The starting design is a nanobody set against a peptidase C51 domain-containing protein from the spotted fever group. All three CDR loops and part of the framework rest on a largely hydrophobic surface of strands and loops.

Target: MSGLKQTKNGWHFVKAGNRDNSFIQAQKFANQGYFVVSVYKDANPKRAGHIAVVIPSSKDIEKIKNEGLDTAQAGNINFSCSSLKKGFRNKKDAFKNNEIKFYYYKI

Starting binder: EVQLVESGGRLVRTGGSLRLSCAASGRTDTTLFMGWFRQAPGKEREVVAAIPLSDSATWHADFVKGRFTISRDNAKNTVYLQMNSLKPEDTAVYYCAAFAEGFGDDDLDIYWGQGTQVTVSS

Modelled complex:
């Protein structure tokens, strides 16, 4: 069964080629007012994933690369100004690798 | 499959309040987010608010900030939208949506309810 098509459902995968570009592009979409989500799916299907909503931020590019985007996150941290990196402190390889996917909503 | 049933839409006056409900049923174990969208005649569907099902974190579009609040009751599998200080431009069909893991690596499935009409008179 195929997944969501970009134009049919309004969801678009952020295709950026590498982790840093995906962070930068996802933050750019959130800063433009799009609804942007980050999704992590563990390679072990019995382990819980991680999901967050990307919020607008004035972080410069170097902070985005080092800390990740500002997010409202599930798990250990309340929604306000919490970096993506903090949500992955127990999954550091997932944060360092290109394993976090971003989607934005636009019809 | 996930089934969503919205309720609570009606006619209200400018400045009024209204609470929408969205009851979810079916296979909800793969659902990651729920949210509210709206569509006015002749306009594109737009996201209003969203809530991840793993905690209390929420997101609201700028045009409703401070006026609308999304919340959920996990025991009832129900998501709410509290709408305050309503304006005529809030008139729209409001849709509940659920966002679930898809079958492909990059897939995100979306399920829609049938919609509930909110009309705000001047």
């Amino acid at each position: 069964m195929s997944g969501l098509k970009q134009t049919k459902n309004g969801w678009h995968f952020v295709k950026a080629g590498n982790r840093d570009n995906s962070f930068i592009q996802a933050q750019k979409f959130a800063n433009q007012g799009y609804f942007v989500v980050s999704v992590y799916k563990d390679a072990n299907p019995k382990r819980a994933g991680h999901i967050a909503v990307v919020i607008p931020s004035s972080k410069d590019i170097e902070k985005i690369k080092n800390e990740g985007l500002d997010t409202a996150q599930a798990g250990n941290i309340n929604f306000s100004c919490s970096s993506l990196k903090k949500g992955f402190r127990n999954k550091k390889d997932a944060f360092k690798n290109n394993e976090i996917k971003f989607y934005y909503y636009k019809i | 499959e996930v089934q969503l049933v919205e309720s609570g839409g009606r006619l209200v006056r400018t400045g009024g309040s209204l609470r929408l409900s969205c009851a979810a049923s079916g296979r909800t174990d793969t659902t990651l987010f729920m949210g509210w969208f709206r569509q006015a005649p002749g306009k594109e569907r737009e996201v209003v608010a969203a809530i991840p099902l793993s905690d209390s974190a929420t997101w609201h579009a700028d045009f409703v900030k401070g006026r609308f609040t999304i919340s959920r009751d996990n025991a009832k599998n129900t998501v709410y939208l509290q709408m305050n200080s309503l304006k005529p431009e809030d008139t729209a069909v409001y849709y509940c949506a659920a966002f679930a893991e898809g079958f492909g690596d990059d897939d995100l499935d979306i399920y829609w309810g049938q919609g509930t009409q909110v009309t705000v008179s001047s």

Numbering runs sequentially along each chain, without an antibody scheme. The binder's Leu32, Phe33 and Pro52 gather around target Ile51, while its Trp59 covers target Phe35 and Val53. From CDR3, Phe99, Leu108 and Ile110 meet target Trp11, and Asp106 forms a salt bridge with target Lys101.

All structures and outcomes here are computed, so real binding may differ. Every substitution is in the binder, and each mutant is built on and compared with the incumbent, the best design so far.

How does binding shift, if at all, with Phe33Leu and Ala57Met?

Prediction: It hardly shifts, and the start remains the incumbent. Leu33 keeps target Ile51 but loses Val37, while Met57 reaches target Ala74 as well as Ala72 and Gln73. Loss and gain may cancel, or neither may matter much.

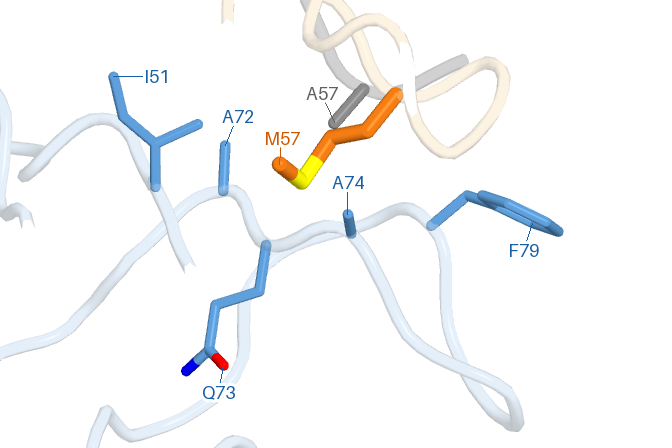
Ala57Met, with the old side chain gray, the new one orange, and target residues including Ala72, Gln73 and Ala74 blue. Only one of the repeated predictions is pictured each time, with dashes for its possible hydrogen bonds; only those that persist from model to model count as bonds in the text.

What would you expect from Ser54Val with Phe99Ile?

Prediction: Expect stronger binding. In CDR2, serine only grazes target Ile51, whereas valine packs against it, a natural hydrophobic pairing. Ile99 keeps the contact with target Trp11. The pose also shifts, and neither substitution can be credited alone. Both carry forward.

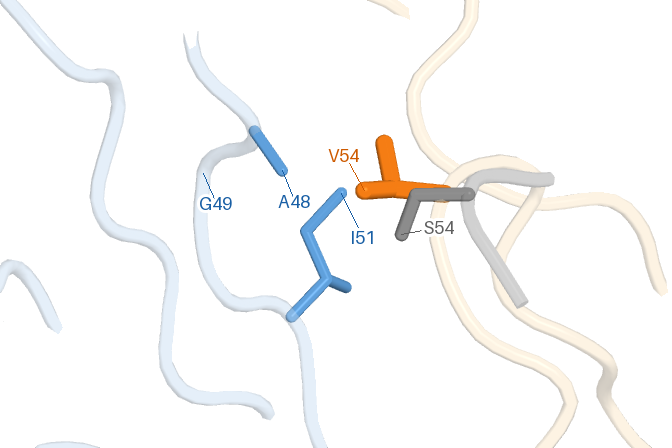
Ser54Val near target Ala48, Gly49 and Ile51, with the old binder laid onto the new pose.

What do Ile99Leu and Gly104Pro do to affinity?

Prediction: They lower it sharply, leaving no reliable pose. In the incumbent, Ile99 lies against target Trp11 and Gly104 has no lasting contact. Proline may restrict the CDR3 backbone, or leucine may fit the tryptophan less well.

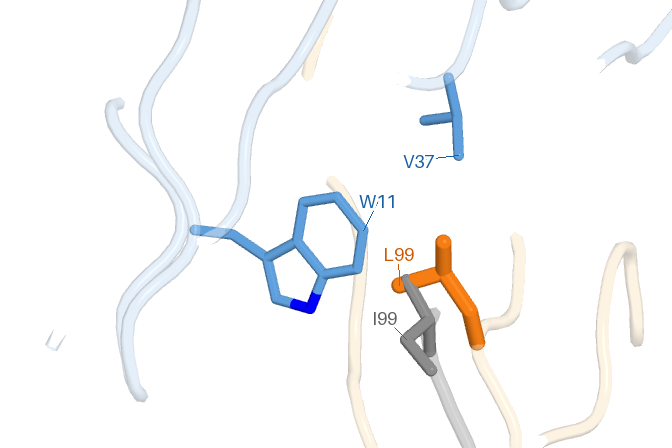
Ile99Leu beside target Trp11 and Val37.

Is the Val54Ala, Ala57Leu mutant affinity-enhancing, affinity-reducing or neutral?

Prediction: Affinity-reducing. Ala54 scarcely reaches target Ile51, and binder Asp105 loses its backbone hydrogen bond to target Lys101. Leu57 adds target Ala74 to its Gln73 contact, apparently too little to compensate.

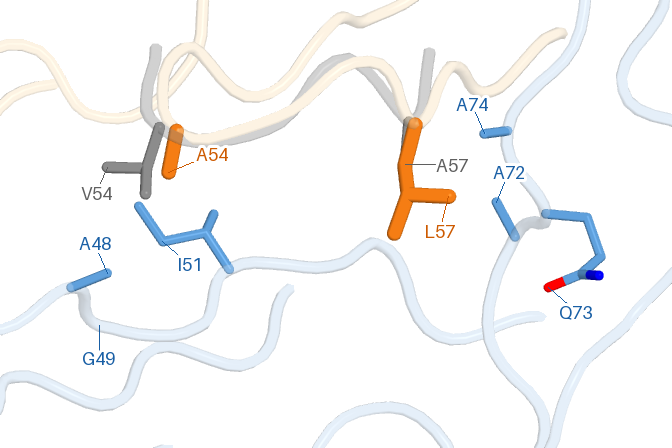
Ala57Leu and Val54Ala with target Ile51, Gln73 and Ala74.

By your best estimate, do Glu101Lys, Asp105Glu and Asp109Ile strengthen, weaken or preserve binding?

Prediction: They weaken it greatly, and the binder cannot be placed with confidence. Beforehand, Glu101 forms a salt bridge with target Lys41, Asp105 makes its backbone bond to target Lys101, and Asp109 brushes target Asn9. Facing Lys41 with another lysine plausibly causes repulsion, though the other substitutions may contribute.

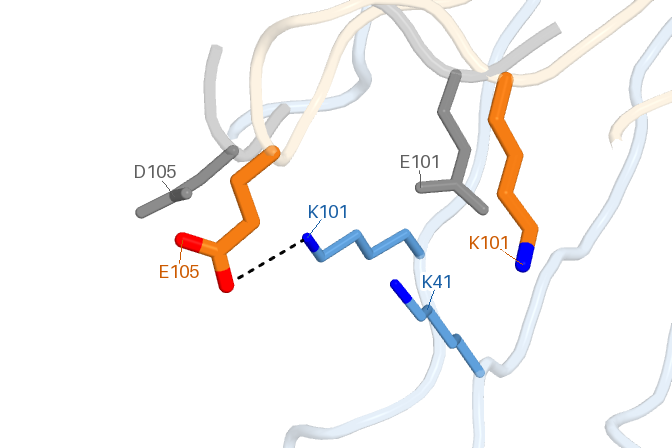
Asp105Glu and Glu101Lys with target Lys41 and Lys101.

Which way, if any, does binding move with Leu32Ile, Asp106Phe and Asp109Ser?

Prediction: Far downward, with no dependable pose. The incumbent's Leu32 touches target Val39 and Ile51, and its Asp109 skims Asn9. Its Asp106 rests on target Phe13 and pairs with Lys101. Phenylalanine removes that charge and adds bulk, but the cause cannot be pinned on one substitution.

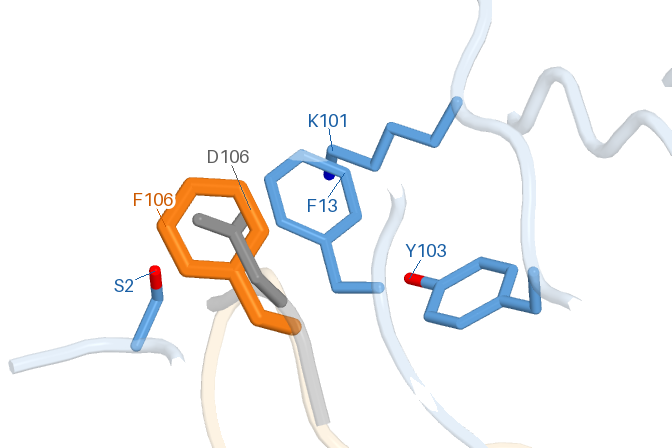
Asp106Phe among target Phe13, Lys101 and Tyr103.

What would you expect if Leu32Val and Phe33Leu were applied?

Prediction: Expect weaker binding. Both CDR1 side chains shrink. Val32 keeps target Ile51 but loses Val39, and Leu33 makes only glancing contacts where phenylalanine covers target Trp11, Phe35, Val37 and Ile51. The binder shifts, losing its Val54 packing, Glu101 salt bridge and Asp105 backbone bond, which suggests that CDR1 helps seat the other loops.

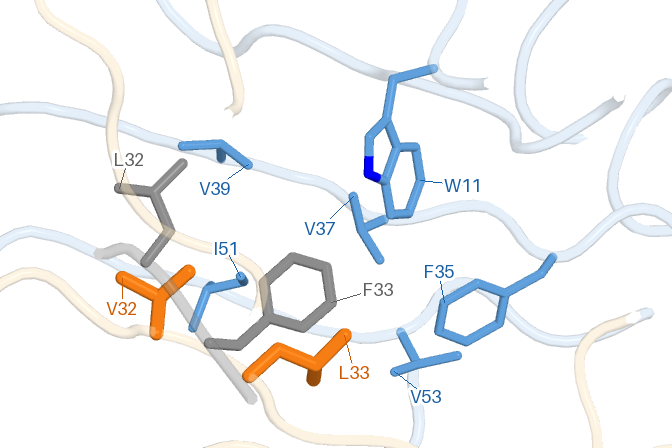
Phe33Leu and Leu32Val with target Phe35, Val37, Val39 and Ile51.

What happens to affinity with Phe103Tyr, Asp107Trp and Ile110Leu?

Prediction: It falls steeply, and no trustworthy pose emerges. In the incumbent, Phe103 has no stable partner, Asp107 grazes target Tyr103, and Ile110 leans on target Asn9. These modest contacts do not explain so large a loss.

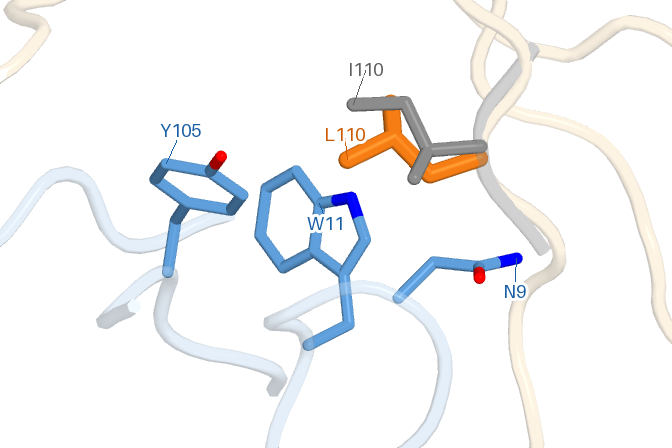
Ile110Leu near target Asn9, Trp11 and Tyr105.

How would you classify Ile99Phe with Glu101Asp: enhancing, reducing or neutral?

Prediction: Strongly affinity-reducing, with the pose left uncertain. At stake are Ile99's packing against target Trp11 and Glu101's salt bridge to target Lys41. Aspartate keeps the charge but shortens the reach. Since the starting design accommodates Phe99, the damage may depend on the combination.

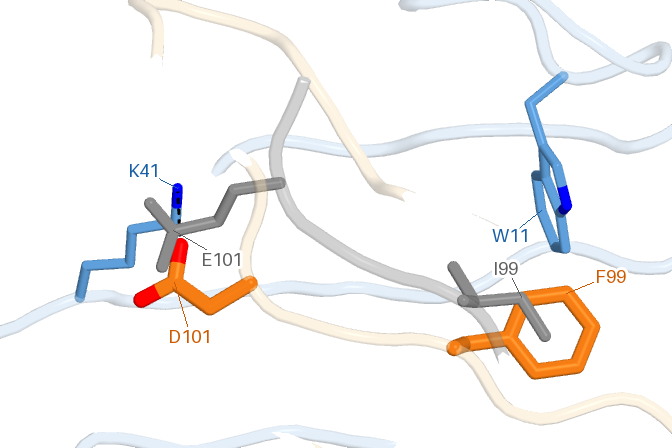
Glu101Asp and Ile99Phe with target Trp11 and Lys41.

Would you estimate that Leu108Tyr and Ile110Val strengthen, weaken or preserve binding?

Prediction: They weaken it. Tyr108 retains target Trp11 and Tyr103, adds packing against Lys8, His12 and Phe13, and trades a backbone bond to Asn9 for hydrogen bonds nearby. Position 110 moves from target Asn9 to Trp11. But the pose shifts: despite gains elsewhere, binder Leu32 and Val54 leave target Ile51, and Asp106 loses its salt bridge. Local gains seem to cost the wider fit.

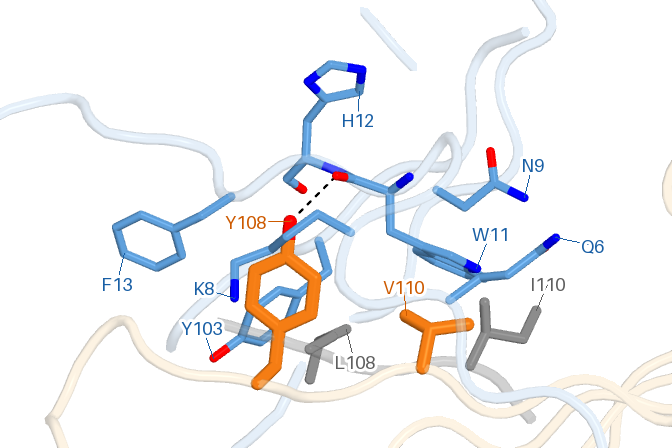
Leu108Tyr and Ile110Val with target Lys8, Asn9, Trp11, His12, Phe13 and Tyr103.

Does binding shift with Ser56Asp and Trp59Tyr, and if so, how?

Prediction: It shifts upward, and both substitutions carry forward. Tyr59 keeps an aromatic ring on target Phe35 and Val53, exchanging Ala72 for Ile55. Position 56 still only brushes target Ala74. Binder Phe37 and Ile99 now also reach target Phe35, so better burial of that ring may explain the gain.

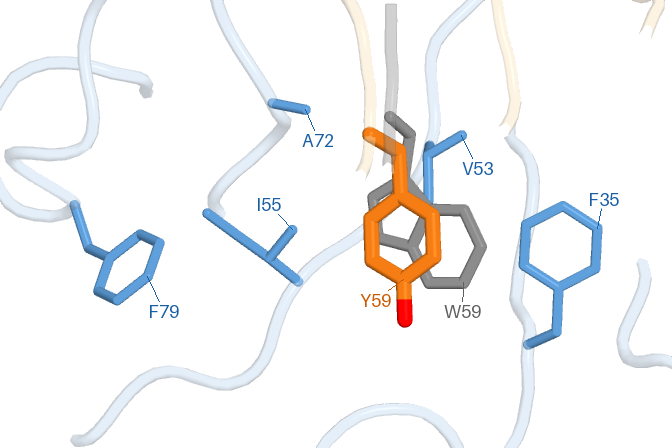
Trp59Tyr with target Phe35, Val53, Ile55 and Ala72.

What should we expect from Phe33Met, Tyr59Trp and Phe103Thr?

Prediction: Expect stronger binding, making this mutant the incumbent. Flexible Met33 holds target Ile51 and Val53 while releasing Val37 and Ala52. Trp59 regains target Ala72 in place of Ile55, position 103 remains without a steady partner, and Val54 slips off target Ile51. The contacts offer no clear reason for the improvement.

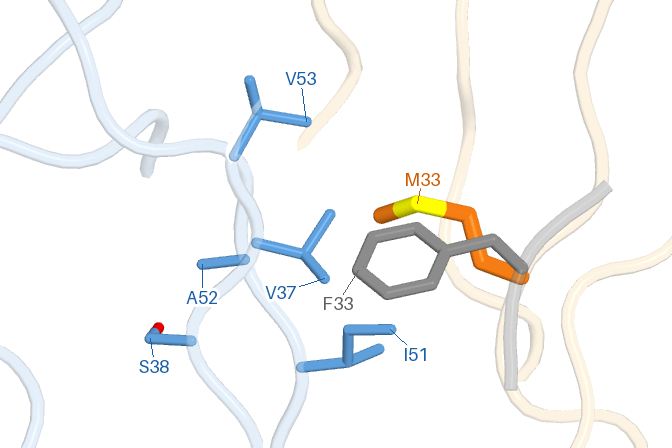
Phe33Met with target Val37, Ile51, Ala52 and Val53.

What do Glu101Asn and Asp109Gly do to affinity?

Prediction: They leave it about unchanged, so the incumbent stays. Asn101 still lies against target Lys41, without the salt bridge. Gly109 keeps the backbone bond to target Trp11 but loses the hydrogen bond to Asn9, and binder Pro52 leaves target Ile51. Both acidic side chains appear dispensable here.

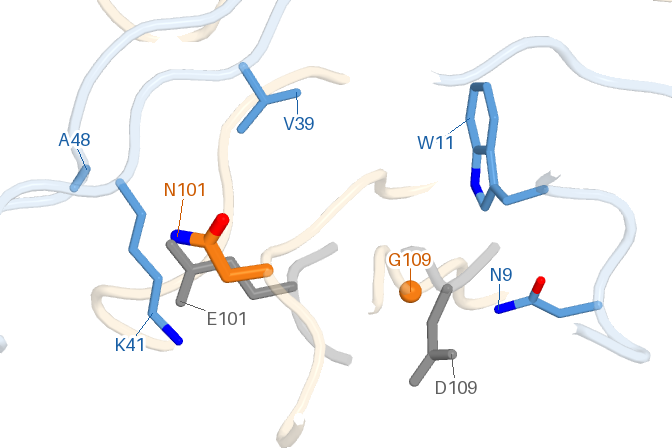
Glu101Asn and Asp109Gly with target Asn9, Trp11 and Lys41.

Is Thr58Arg with Asp106Leu affinity-enhancing, affinity-reducing or neutral?

Prediction: Roughly neutral, and neither is kept. Position 58 hardly meets target Ala72 either way. Leu106 gives up the salt bridge but packs against target Phe13 and Lys101 and gains a backbone bond to Tyr103, which may make up for the missing charge.

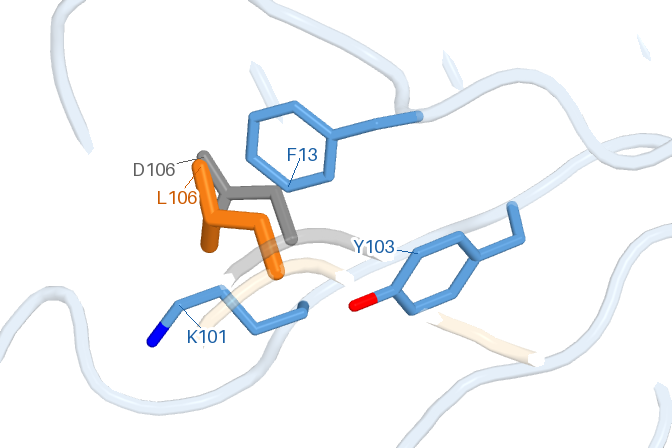
Asp106Leu with target Phe13, Lys101 and Tyr103.

What is your estimate for Trp59Val, Ile99Met and Asp109Thr: stronger, weaker or preserved binding?

Prediction: Much weaker. Val59 keeps target Val53 and Ala72 but loses Phe35, whereas Met99 retains isoleucine's partners. Thr109 touches target Asn9 without aspartate's hydrogen bonds. Binder Phe37 also leaves target Tyr105, and Leu108 loses its backbone bond to Asn9. Removing the aromatic ring at 59 is a plausible cause, though it is not tested alone.

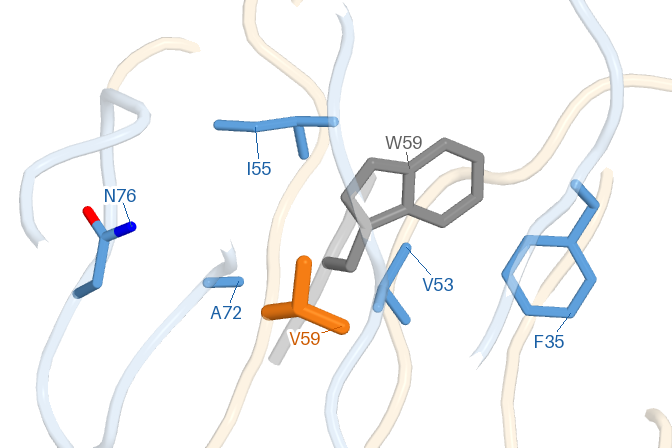
Trp59Val with target Phe35, Val53 and Ala72.

How, if at all, do Pro52Ile, Val54Ser and Asp55Asn shift binding?

Prediction: Steeply downward. Ile52 still meets target Ile51, Ser54 loses a faint contact with target Gly49, and position 55 stays unengaged. The binder resettles, gaining some contacts, but Met33 parts from target Val53, and Leu108 and Ile110 from target Asn9. Proline's rigidity may help shape CDR2.

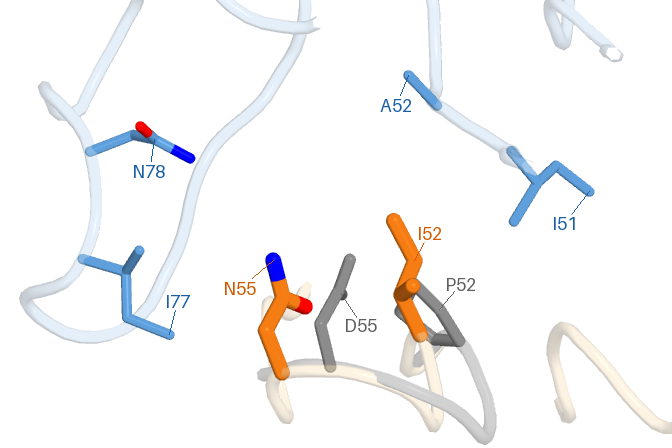
Pro52Ile and Asp55Asn with target Ile51, Ala52, Ile77 and Asn78.

The best design overall is the incumbent produced by Phe33Met, Tyr59Trp and Phe103Thr. It differs from the start by Phe33Met, Ser54Val, Ser56Asp, Phe99Ile and Phe103Thr. It is predicted to bind far better than the start, with moderate confidence in the modelled interface.

Final binder: EVQLVESGGRLVRTGGSLRLSCAASGRTDTTLMMGWFRQAPGKEREVVAAIPLVDDATWHADFVKGRFTISRDNAKNTVYLQMNSLKPEDTAVYYCAAIAEGTGDDDLDIYWGQGTQVTVSS

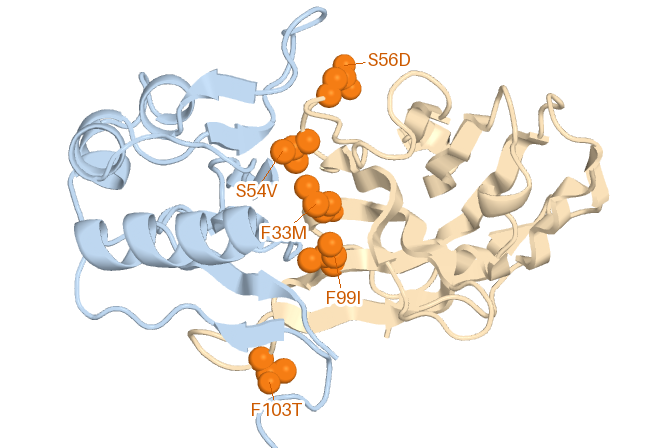
The whole final complex, with the target pale blue, the binder pale orange, and side chains that differ from the start as orange spheres.

What, then, does this target want? The predictions favor broad hydrophobic coverage. That means an aromatic residue at binder position 59 over target Phe35 and Val53, Ile99 spanning target Trp11 and Phe35, and framework Phe37 against target Phe35 and Tyr105. Around target Ile51, they favor binder Leu32, Pro52 and a sizeable hydrophobic residue such as methionine at 33, with Val54 nearby. Binder Leu108 and Ile110 supply aliphatic packing on target Trp11.

The salt bridges from binder positions 101 and 106 look replaceable when a neutral side chain keeps the packing. The predictions disfavor mutants that shrink 54 or 59, trim 32 and 33 together, reverse the charge at 101, put aromatics at 106 to 108, or add proline at 104 or remove it at 52. Because these substitutions all come in combinations, each preference remains an inference.